# Antibody substitutions against a helical face of an antibiotic biosynthesis monooxygenase

A lone tyrosine was the only aromatic residue in this mostly helical site, where aliphatic side chains lay among acidic and other polar ones. The target was an antibiotic biosynthesis monooxygenase from an Acidobacteriota bacterium, and the binder was an antibody Fv. All structures and binding effects here were computed, not measured, and may be mistaken.

Target sequence: MFIVLYRWRVNSNLEQQFIENWLARTTYFLEKYDSLGSRLHRGSDGIWYSYAQWKSAEQREEAFESELNKISEARQKMQEAIEESLPEIQLETVSDFLILP

Starting Fv: VH: QVQLQESGPGLVKPSETLSLTCTVSGYSYSNLYSLGWIRQPPGKGLEWIGSIFTNGVAFYNPSLKTRVTISVDTSKNQFSLKLSSVTAADTAVYYCARLSMLGLLRLPKNDEDSDIWGQGTMVTVSS VL: QSALTQPPSASGSPGQSVTISCTGTSSDIRNYYGVSWYQQHPGKAPKLMIYEVSKRPSGVPDRFSGSKSGNTASLTVSGLQAEDEADYYCSSRGRRLRLVFGGGTKLTVL

Here is the predicted structure of the unmutated complex.
Amino acid sequence: MFIVLYRWRVNSNLEQQFIENWLARTTYFLEKYDSLGSRLHRGSDGIWYSYAQWKSAEQREEAFESELNKISEARQKMQEAIEESLPEIQLETVSDFLILP
Amino acid sequence: QVQLQESGPGLVKPSETLSLTCTVSGYSYSNLYSLGWIRQPPGKGLEWIGSIFTNGVAFYNPSLKTRVTISVDTSKNQFSLKLSSVTAADTAVYYCARLSMLGLLRLPKNDEDSDIWGQGTMVTVSS
Amino acid sequence: QSALTQPPSASGSPGQSVTISCTGTSSDIRNYYGVSWYQQHPGKAPKLMIYEVSKRPSGVPDRFSGSKSGNTASLTVSGLQAEDEADYYCSSRGRRLRLVFGGGTKLTVL
């Protein structure tokens, strides 16, 4: 399983816009490219984190290549809320012991 | 106050397409909402058909996905259901709803913590 | 088909408490979105009574409460009143935002 960890500083006045448009983008990729979904977190360090799951790095790359020259209102409105994008971190799952809540 | 009202034919012939419209009054397009269709056969339980976010992203009950299309027209404050190739099993009361986003998002200040449902419209599939 | 199992009926006398169960898989009950409960009077649309297992929307009286244990969610109606006589449905969200309803429980006030 291939994971991408996104990290953002978000303008505190635009948090609702950020969250809504993050959901719009997440659901778009889920439905169009069969991604494995994502979770959005507000960190206690003031950074916003998103865990995005894909079947493989190749699946993600193909999806992003297909969207490269497309304009998206959700992408644009999400970017408007972002003050800083930290480098993404790519993760390979080695073990999975998550327990549903 | 937001209100939802279903409209469309109450009788549909087998093999044809069931088509319904939900008109939303008092609605703001600037926010993302989940708009859904739910049906209930006479004397039976609720079945979710599918939903659409106001940005046009739709998602469906897997058992119906090959026959269903949900769309939104923000210029008319409407969203619609099309269910193709109907049979008697599709006879039901059809509800439209604005479904609560609380189970999907943890928003800092959200006064919309409940669903808003239409009154429902009976659709009978018969010759 | 419903993956959530409810008893077909429940009953209680005015002033008593009644609890309705909703059992499913761990993915149905113990997921992040939680379980919701709907009340439906005859001929009327469903009304959301409980979301996220135990939270009440504005305007829902606190005699309606929700909980879960393991793979079972529960709705408790305390101080039972005649107007509580209705059908009650649990619901949950699965992967791909699927909304699933239980089969429903007819609550009778004796």

Binder residues carry H: for the heavy chain or L: for the light chain, and target residues have no prefix. Numbering is sequential along each chain. Each mutant was made from the working design, the best one up to that point.

## Mutant 1

H:N31F/H:M101L/H:L105I improved the modelled interface and became the working design. The starting Fv had no reliable placement on the target, so there were no earlier contacts to compare. In CDR-H3, H:Ile105 now rested against Ile19, a hydrophobic pairing, while H:Leu101 made no lasting contact. H:Phe31 in CDR-H1 only grazed Glu20. No single substitution could be credited.

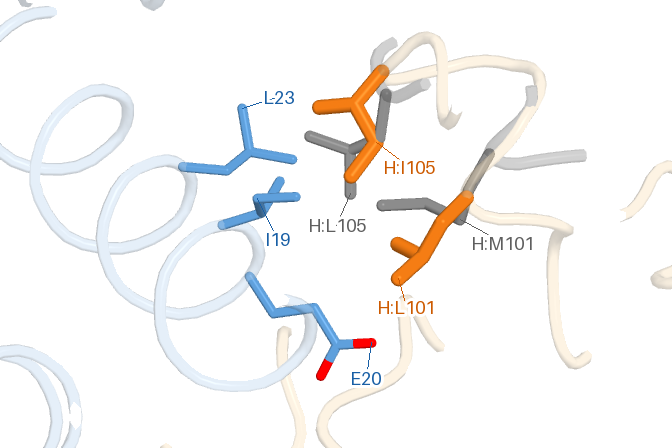
H:L105I and H:M101L with target Ile19, Glu20 and Leu23, showing old side chains in gray, new ones in orange and target residues in blue. The close-ups each come from a single predicted structure, whose polar contacts are dashed; a bond that most other predictions lack is treated as absent in the text.

## Mutant 2

H:S34T was predicted to be helpful and was kept. Neither serine nor threonine at this CDR-H1 position held a contact with the target. Elsewhere, H:Phe31 settled against Gln17 and L:Arg98 gained a salt bridge to Glu31, while L:Arg96 lost a hydrogen bond to the Ser35 backbone. The added methyl group may have acted indirectly, by adjusting the loops.

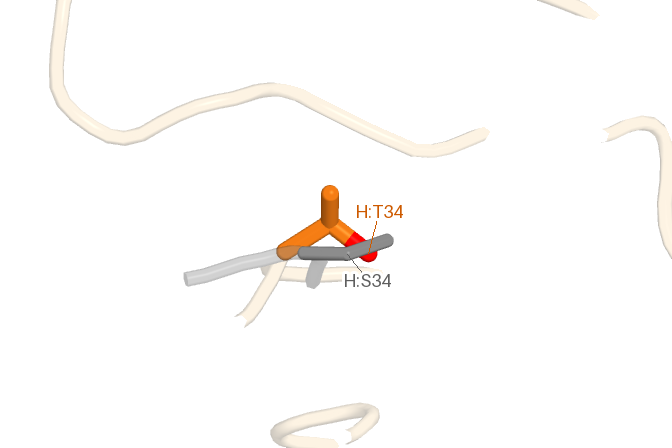
H:S34T, with no target residue near enough to draw.

## Mutant 3

The predicted effect of H:V57G/L:L97I was negative, and the pair was dropped. H:Val57 in CDR-H2 had covered Ala24, Tyr28 and Ile71, whereas glycine only brushed Ile71. L:Ile97 in CDR-L3 sat closer against Thr27 than leucine had, but heavy-chain contacts with Gln16, Gln17 and Glu73 disappeared. Losing valine's nonpolar surface was a plausible cause.

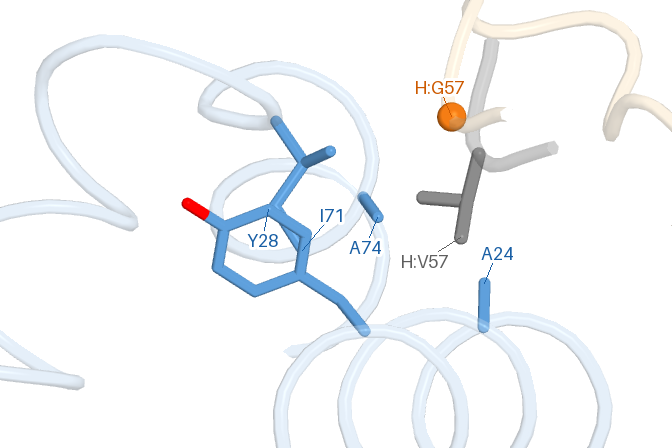
H:V57G with target Ala24, Tyr28, Ile71 and Ala74.

## Mutant 4

H:T54K/H:V57I/L:R30G was predicted to be harmless but brought no clear gain, so the working design stood. In CDR-H2, H:Lys54 replaced threonine's hydrogen bond to Glu20 with a salt bridge, and H:Ile57 kept valine's partners. L:Gly30 in CDR-L1 gave up a faint contact with Pro101. Packing on Gln17 and Leu23 was lost elsewhere, perhaps offsetting any benefit from the charge pair.

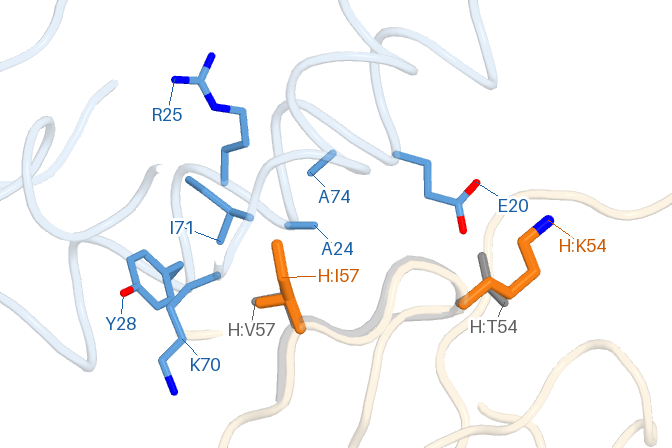
H:V57I and H:T54K with target residues including Glu20, Ala24, Tyr28 and Ile71.

## Mutant 5

With H:L32S/H:F53M/L:R96D, the modelled interface deteriorated sharply, and the mutant was discarded. No dependable binding position remained. H:Leu32 had lain against Gln16, and H:Phe53 across Leu23, Ala24 and Thr27. L:Arg96 had bonded to the Leu30 backbone and paired with Asp34. Reduced hydrophobic surface and a new negative charge near Glu31 and Asp34 could each have contributed.

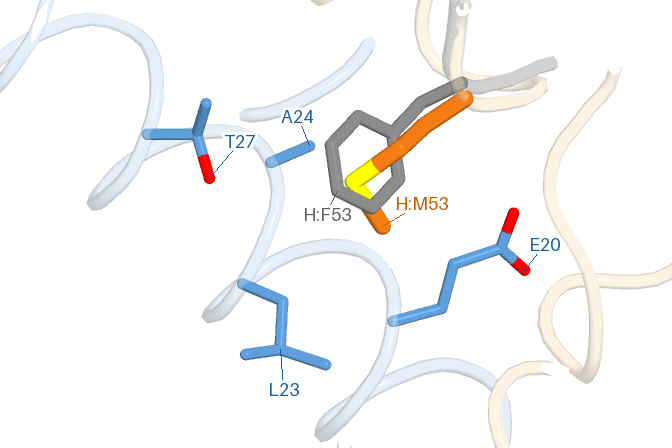
H:F53M laid onto the earlier design's pose, with target Glu20, Leu23, Ala24 and Thr27.

## Mutant 6

H:F59Y/L:R96Q was predicted to be very harmful and was not kept. Again the Fv could not be placed reliably. H:Phe59 in CDR-H2 had leaned on Thr27 and Glu31, where an added hydroxyl might fit poorly. Neutral glutamine could not reproduce the salt bridge from L:Arg96 to Asp34, but the two effects were inseparable.

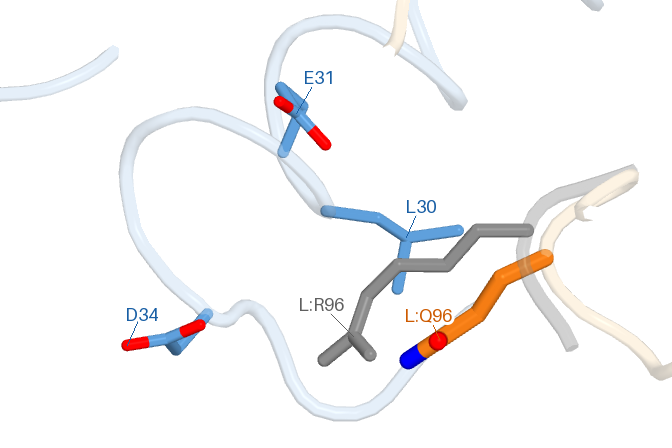
L:R96Q with target Leu30, Glu31 and Asp34.

## Mutant 7

L:Y32R/L:R96G greatly improved the modelled interface and was carried forward. Position L:32 in CDR-L1 had no stable target contact before or after. L:Gly96 merely skimmed Leu30, but neighbouring L:Arg95 took over both the packing on Leu30 and the salt bridge to Asp34. H:Phe31 gained a backbone hydrogen bond to Gln16, although some heavy-chain packing was lost. Glycine may have let CDR-L3 rearrange, though it was never tested alone.

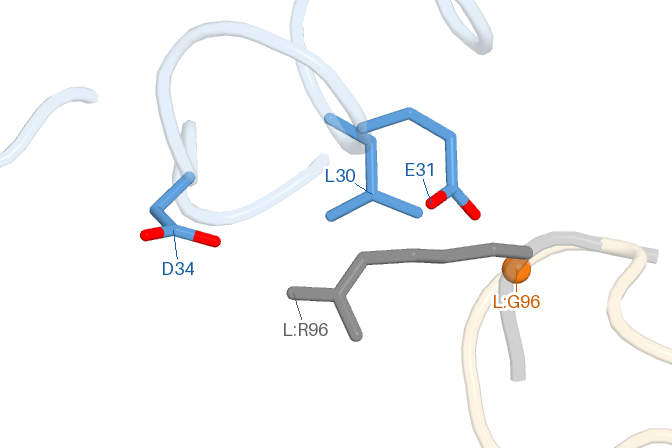
L:R96G with target Leu30, Glu31 and Asp34.

## Mutant 8

H:F53Y/H:F59I/H:L101F had a strongly negative predicted effect and was set aside. No convincing complex emerged. H:Phe53 and H:Phe59 had both lain against Thr27, so adding a hydroxyl to one ring and removing the other may have spoiled their fit along the helix. H:Leu101 had only just reached Leu23.

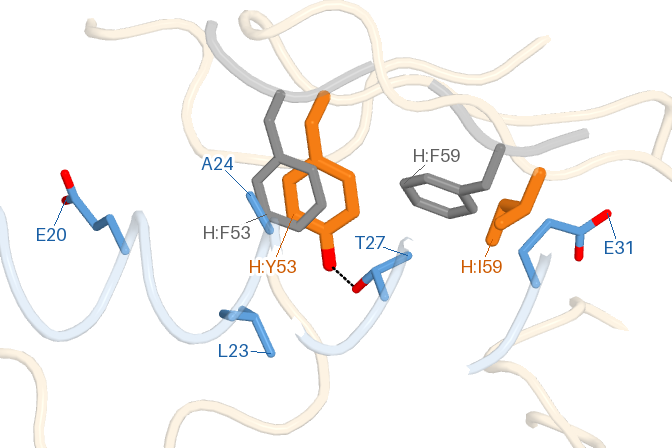
H:F53Y and H:F59I with target Glu20, Leu23, Ala24, Thr27 and Glu31.

## Mutant 9

On its own, H:F53W made the modelled interface deteriorate markedly, so phenylalanine stayed. Tryptophan still covered Leu23 and Ala24, reached Glu20 and hydrogen-bonded to Thr27. However, L:Arg95 lost its packing on Leu30, and L:Leu97 its packing on Leu23. The larger ring seemed to gain its contacts at the light chain's expense.

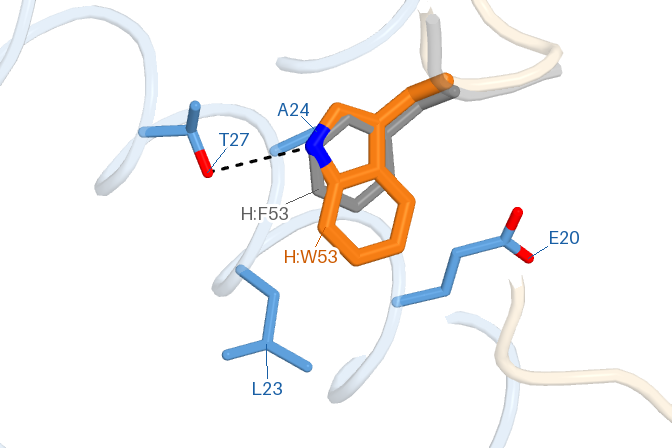
H:F53W with target Glu20, Leu23, Ala24 and Thr27.

## Mutant 10

The predicted effect of H:V57Y/L:G96V was strongly negative, and neither substitution was retained. H:Tyr57 kept Tyr28, exchanged Ala24 for Thr27 and Ile71, and hydrogen-bonded to Glu31. L:Val96 pressed on Leu30. Meanwhile H:Phe59 lost its packing on Glu31, L:Arg95 on Leu30, and H:Asn55 on Glu73. Despite gains around Gln16, Ile19 and Glu20, the bulkier residues may have displaced useful neighbours.

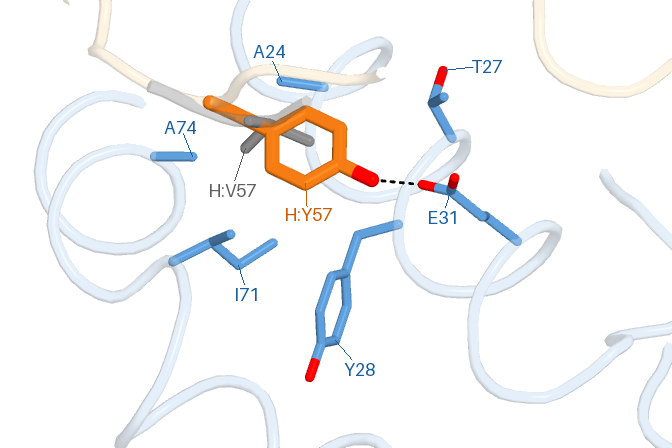
H:V57Y with target residues including Thr27, Tyr28, Glu31 and Ile71.

## Mutant 11

H:Y29V/H:F31W/H:F59W was predicted to be very harmful and was dropped. In CDR-H1, H:Val29 lost tyrosine's light touch on Gln16. H:Trp31 stayed against Gln16 but lacked phenylalanine's backbone hydrogen bond and its contact with Ile19. H:Trp59 kept Thr27 and Glu31. The visible losses lay in CDR-H1, though they did not fully explain so large a decline.

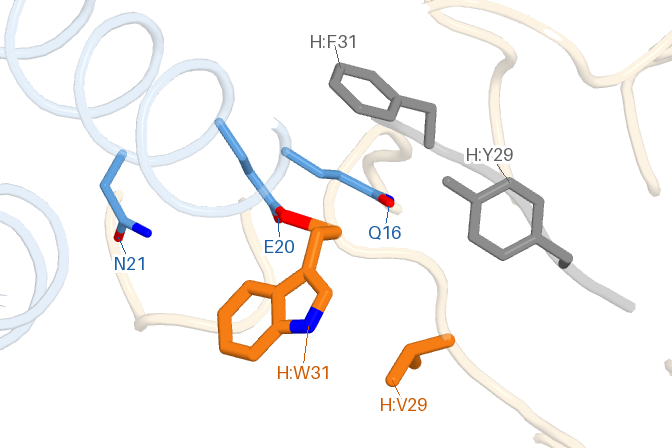
H:F31W and H:Y29V with target Gln16, Glu20 and Asn21, the old binder laid onto the new pose.

## Mutant 12

The modelled interface deteriorated with H:L101F, which was not adopted. The ring sat against Leu23, which leucine had scarcely reached, and H:Leu32 gained Ile19. But H:Phe31 lost its hydrogen bond to Gln16, and L:Arg32 came near the like-charged Arg39, costs that may have outweighed the packing. The decline was milder than in mutant 8, suggesting that the CDR-H2 substitutions had contributed there.

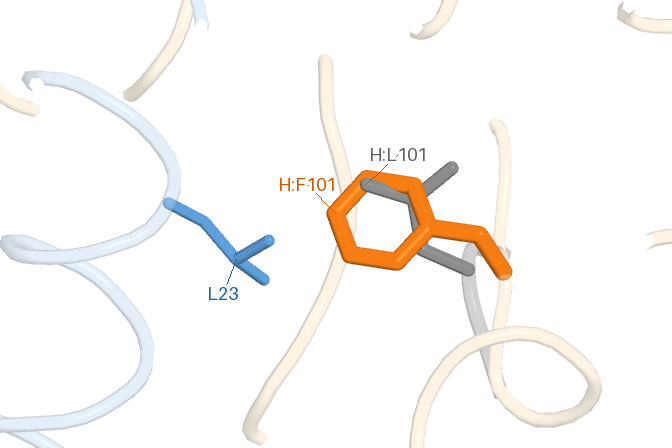
H:L101F with target Leu23.

## Mutant 13

For H:F31H/H:N55D/H:V57I, the predicted effect was strongly negative, leaving the working design unchanged. The Fv shifted, and H:His31 left Gln16 and Ile19 for the region of Asn21, Glu73 and Ala74, previously held by H:Asn55. H:Asp55 bonded only to the Ala74 backbone, while H:Ile57 added Thr27. H:Phe53 lost Leu23, and H:Thr54 its bond to Glu20. Since H:V57I had been tolerated in mutant 4, suspicion fell on the polar histidine or the new acid near Glu73.

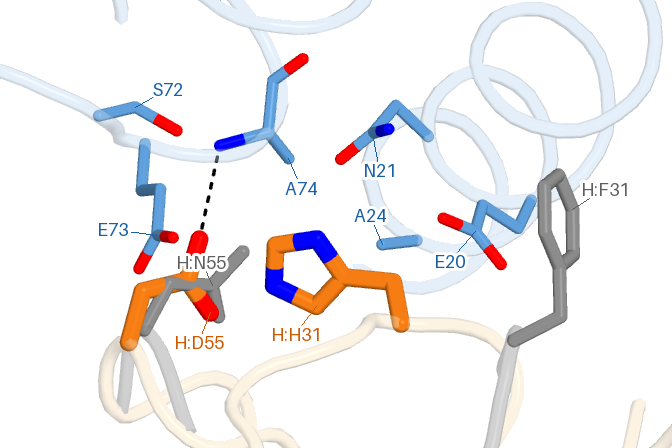
H:F31H and H:N55D with target residues including Glu20, Asn21, Glu73 and Ala74, the old binder laid onto the new pose.

## Mutant 14

L:R95S/L:R98E was predicted to be severely harmful and was discarded. The Fv no longer had a credible placement. L:Arg95 had held Leu30 and Asp34, and L:Arg98 had paired with Glu31. Removing both positive charges and adding a carboxylate probably turned attraction to this acidic patch into repulsion.

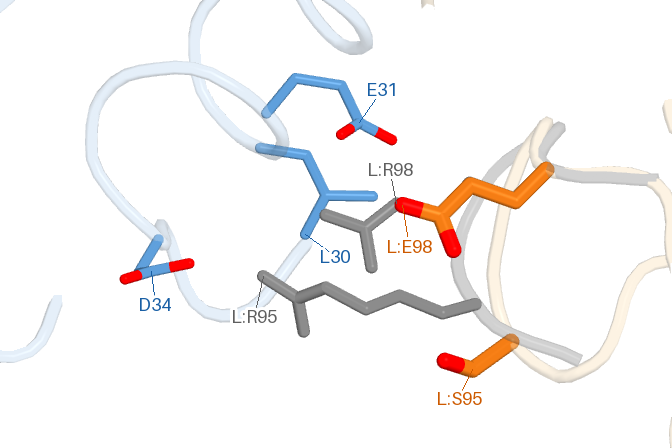
L:R95S and L:R98E laid onto the earlier design's pose, with target Leu30, Glu31 and Asp34.

## Mutant 15

H:Y29F/H:F31S/H:L32M had a negative predicted effect and was not kept. H:Phe29 lost a marginal contact with Gln16. H:Ser31 only brushed Gln16 and Glu20, without phenylalanine's packing or backbone bond. H:Met32 reached Gln16 and Ile19 and kept Glu20, but left Leu23. Methionine may have partly filled the space vacated by the ring.

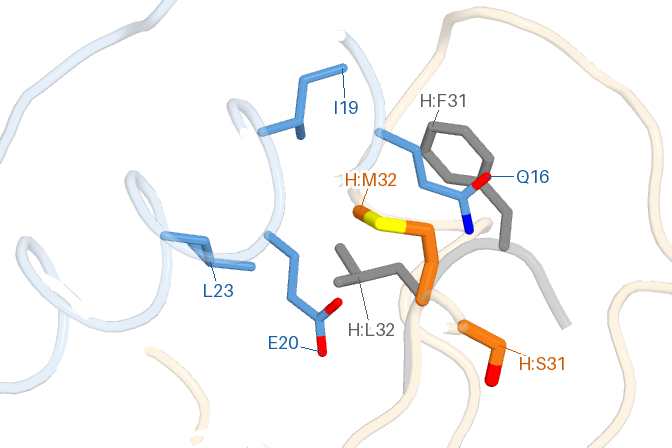
H:L32M and H:F31S with target Gln16, Ile19, Glu20 and Leu23.

## Mutant 16

With H:N55T/L:G96W the modelled interface deteriorated, and the working design stood. H:Thr55 kept Glu73 and Ala74 and added Lys77, but lacked asparagine's hydrogen bond to Asn21. Unlike glycine, L:Trp96 spread along the helix from Trp22 to Leu30. New hydrogen bonds formed to Thr27 and Glu31, yet those to Gln16 and Glu20 vanished, as did L:Arg95's packing on Leu30. The added surface apparently did not make up for these losses.

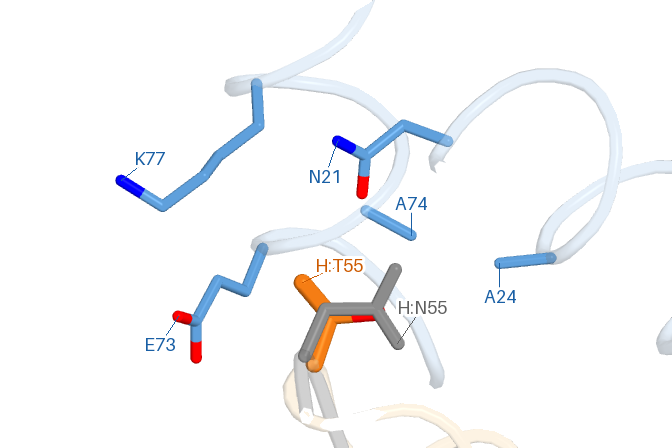
H:N55T with target Asn21, Ala24, Glu73, Ala74 and Lys77.

## Mutant 17

H:F59Y/L:R95L was predicted to be very harmful and was rejected. H:Tyr59 kept phenylalanine's partners, Thr27 and Glu31. L:Leu95 could form neither arginine's salt bridge to Asp34 nor its bond to the Leu30 backbone. L:Arg98's packing on Glu31 and H:Phe31's bond to Gln16 also went. The contacts pointed to the missing arginine, but H:F59Y, shared with mutant 6, could not be cleared.

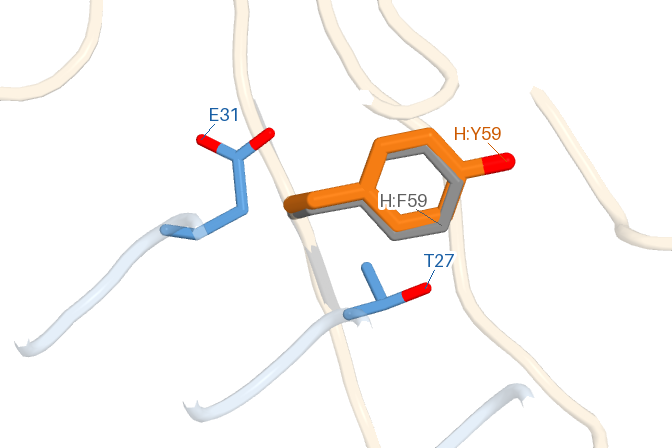
H:F59Y with target Thr27 and Glu31.

## The final design

Mutant 7 was the best overall, carrying H:N31F/H:S34T/H:M101L/H:L105I/L:Y32R/L:R96G. Its interface was modelled with confidence and was greatly improved over the start.

Final Fv: VH: QVQLQESGPGLVKPSETLSLTCTVSGYSYSFLYTLGWIRQPPGKGLEWIGSIFTNGVAFYNPSLKTRVTISVDTSKNQFSLKLSSVTAADTAVYYCARLSLLGLIRLPKNDEDSDIWGQGTMVTVSS VL: QSALTQPPSASGSPGQSVTISCTGTSSDIRNRYGVSWYQQHPGKAPKLMIYEVSKRPSGVPDRFSGSKSGNTASLTVSGLQAEDEADYYCSSRGRGLRLVFGGGTKLTVL

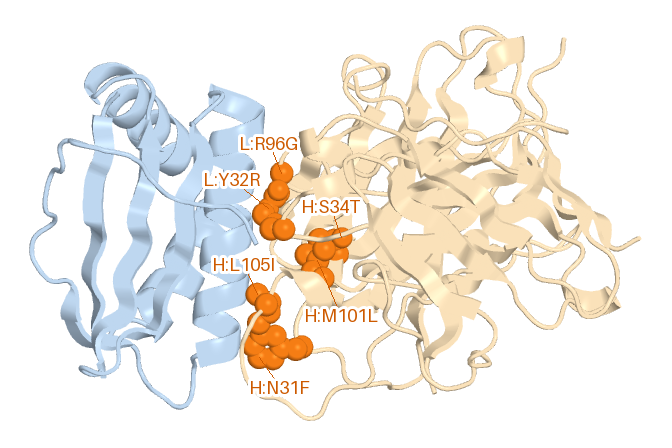
The whole final complex, with the target pale blue, the binder pale orange and side chains that differ from the start as orange spheres.

## What the predictions favored

The predictions favored moderately sized hydrophobic side chains along the target helix. H:Phe31 covered Gln16 and Ile19, H:Phe53 spanned Leu23, Ala24 and Thr27, H:Val57 met Ala24 and Tyr28, and H:Phe59 lay on Thr27 and Glu31. H:Leu32, H:Leu104 and L:Leu97 gathered around Leu23.

At the polar edges, they favored hydrogen-bond donors, with H:Thr54 facing Glu20 and H:Asn55 facing Asn21, and positive charge, with L:Arg95 facing Asp34 and L:Arg98 facing Glu31. Lysine at H:54 and isoleucine at H:57 appeared tolerable. Threonine at H:34, and possibly glycine at L:96, seemed to help indirectly.

They argued against tryptophan at H:53 and phenylalanine at H:101, each tested alone. Combined substitutions also suggested avoiding acidic residues in CDR-L3 or at H:55, replacement of H:Phe31 or H:Phe59, glycine or tyrosine at H:57, and renewed bulk at L:96. Larger side chains often gained contacts of their own while their neighbours lost theirs, and the modelled interface deteriorated.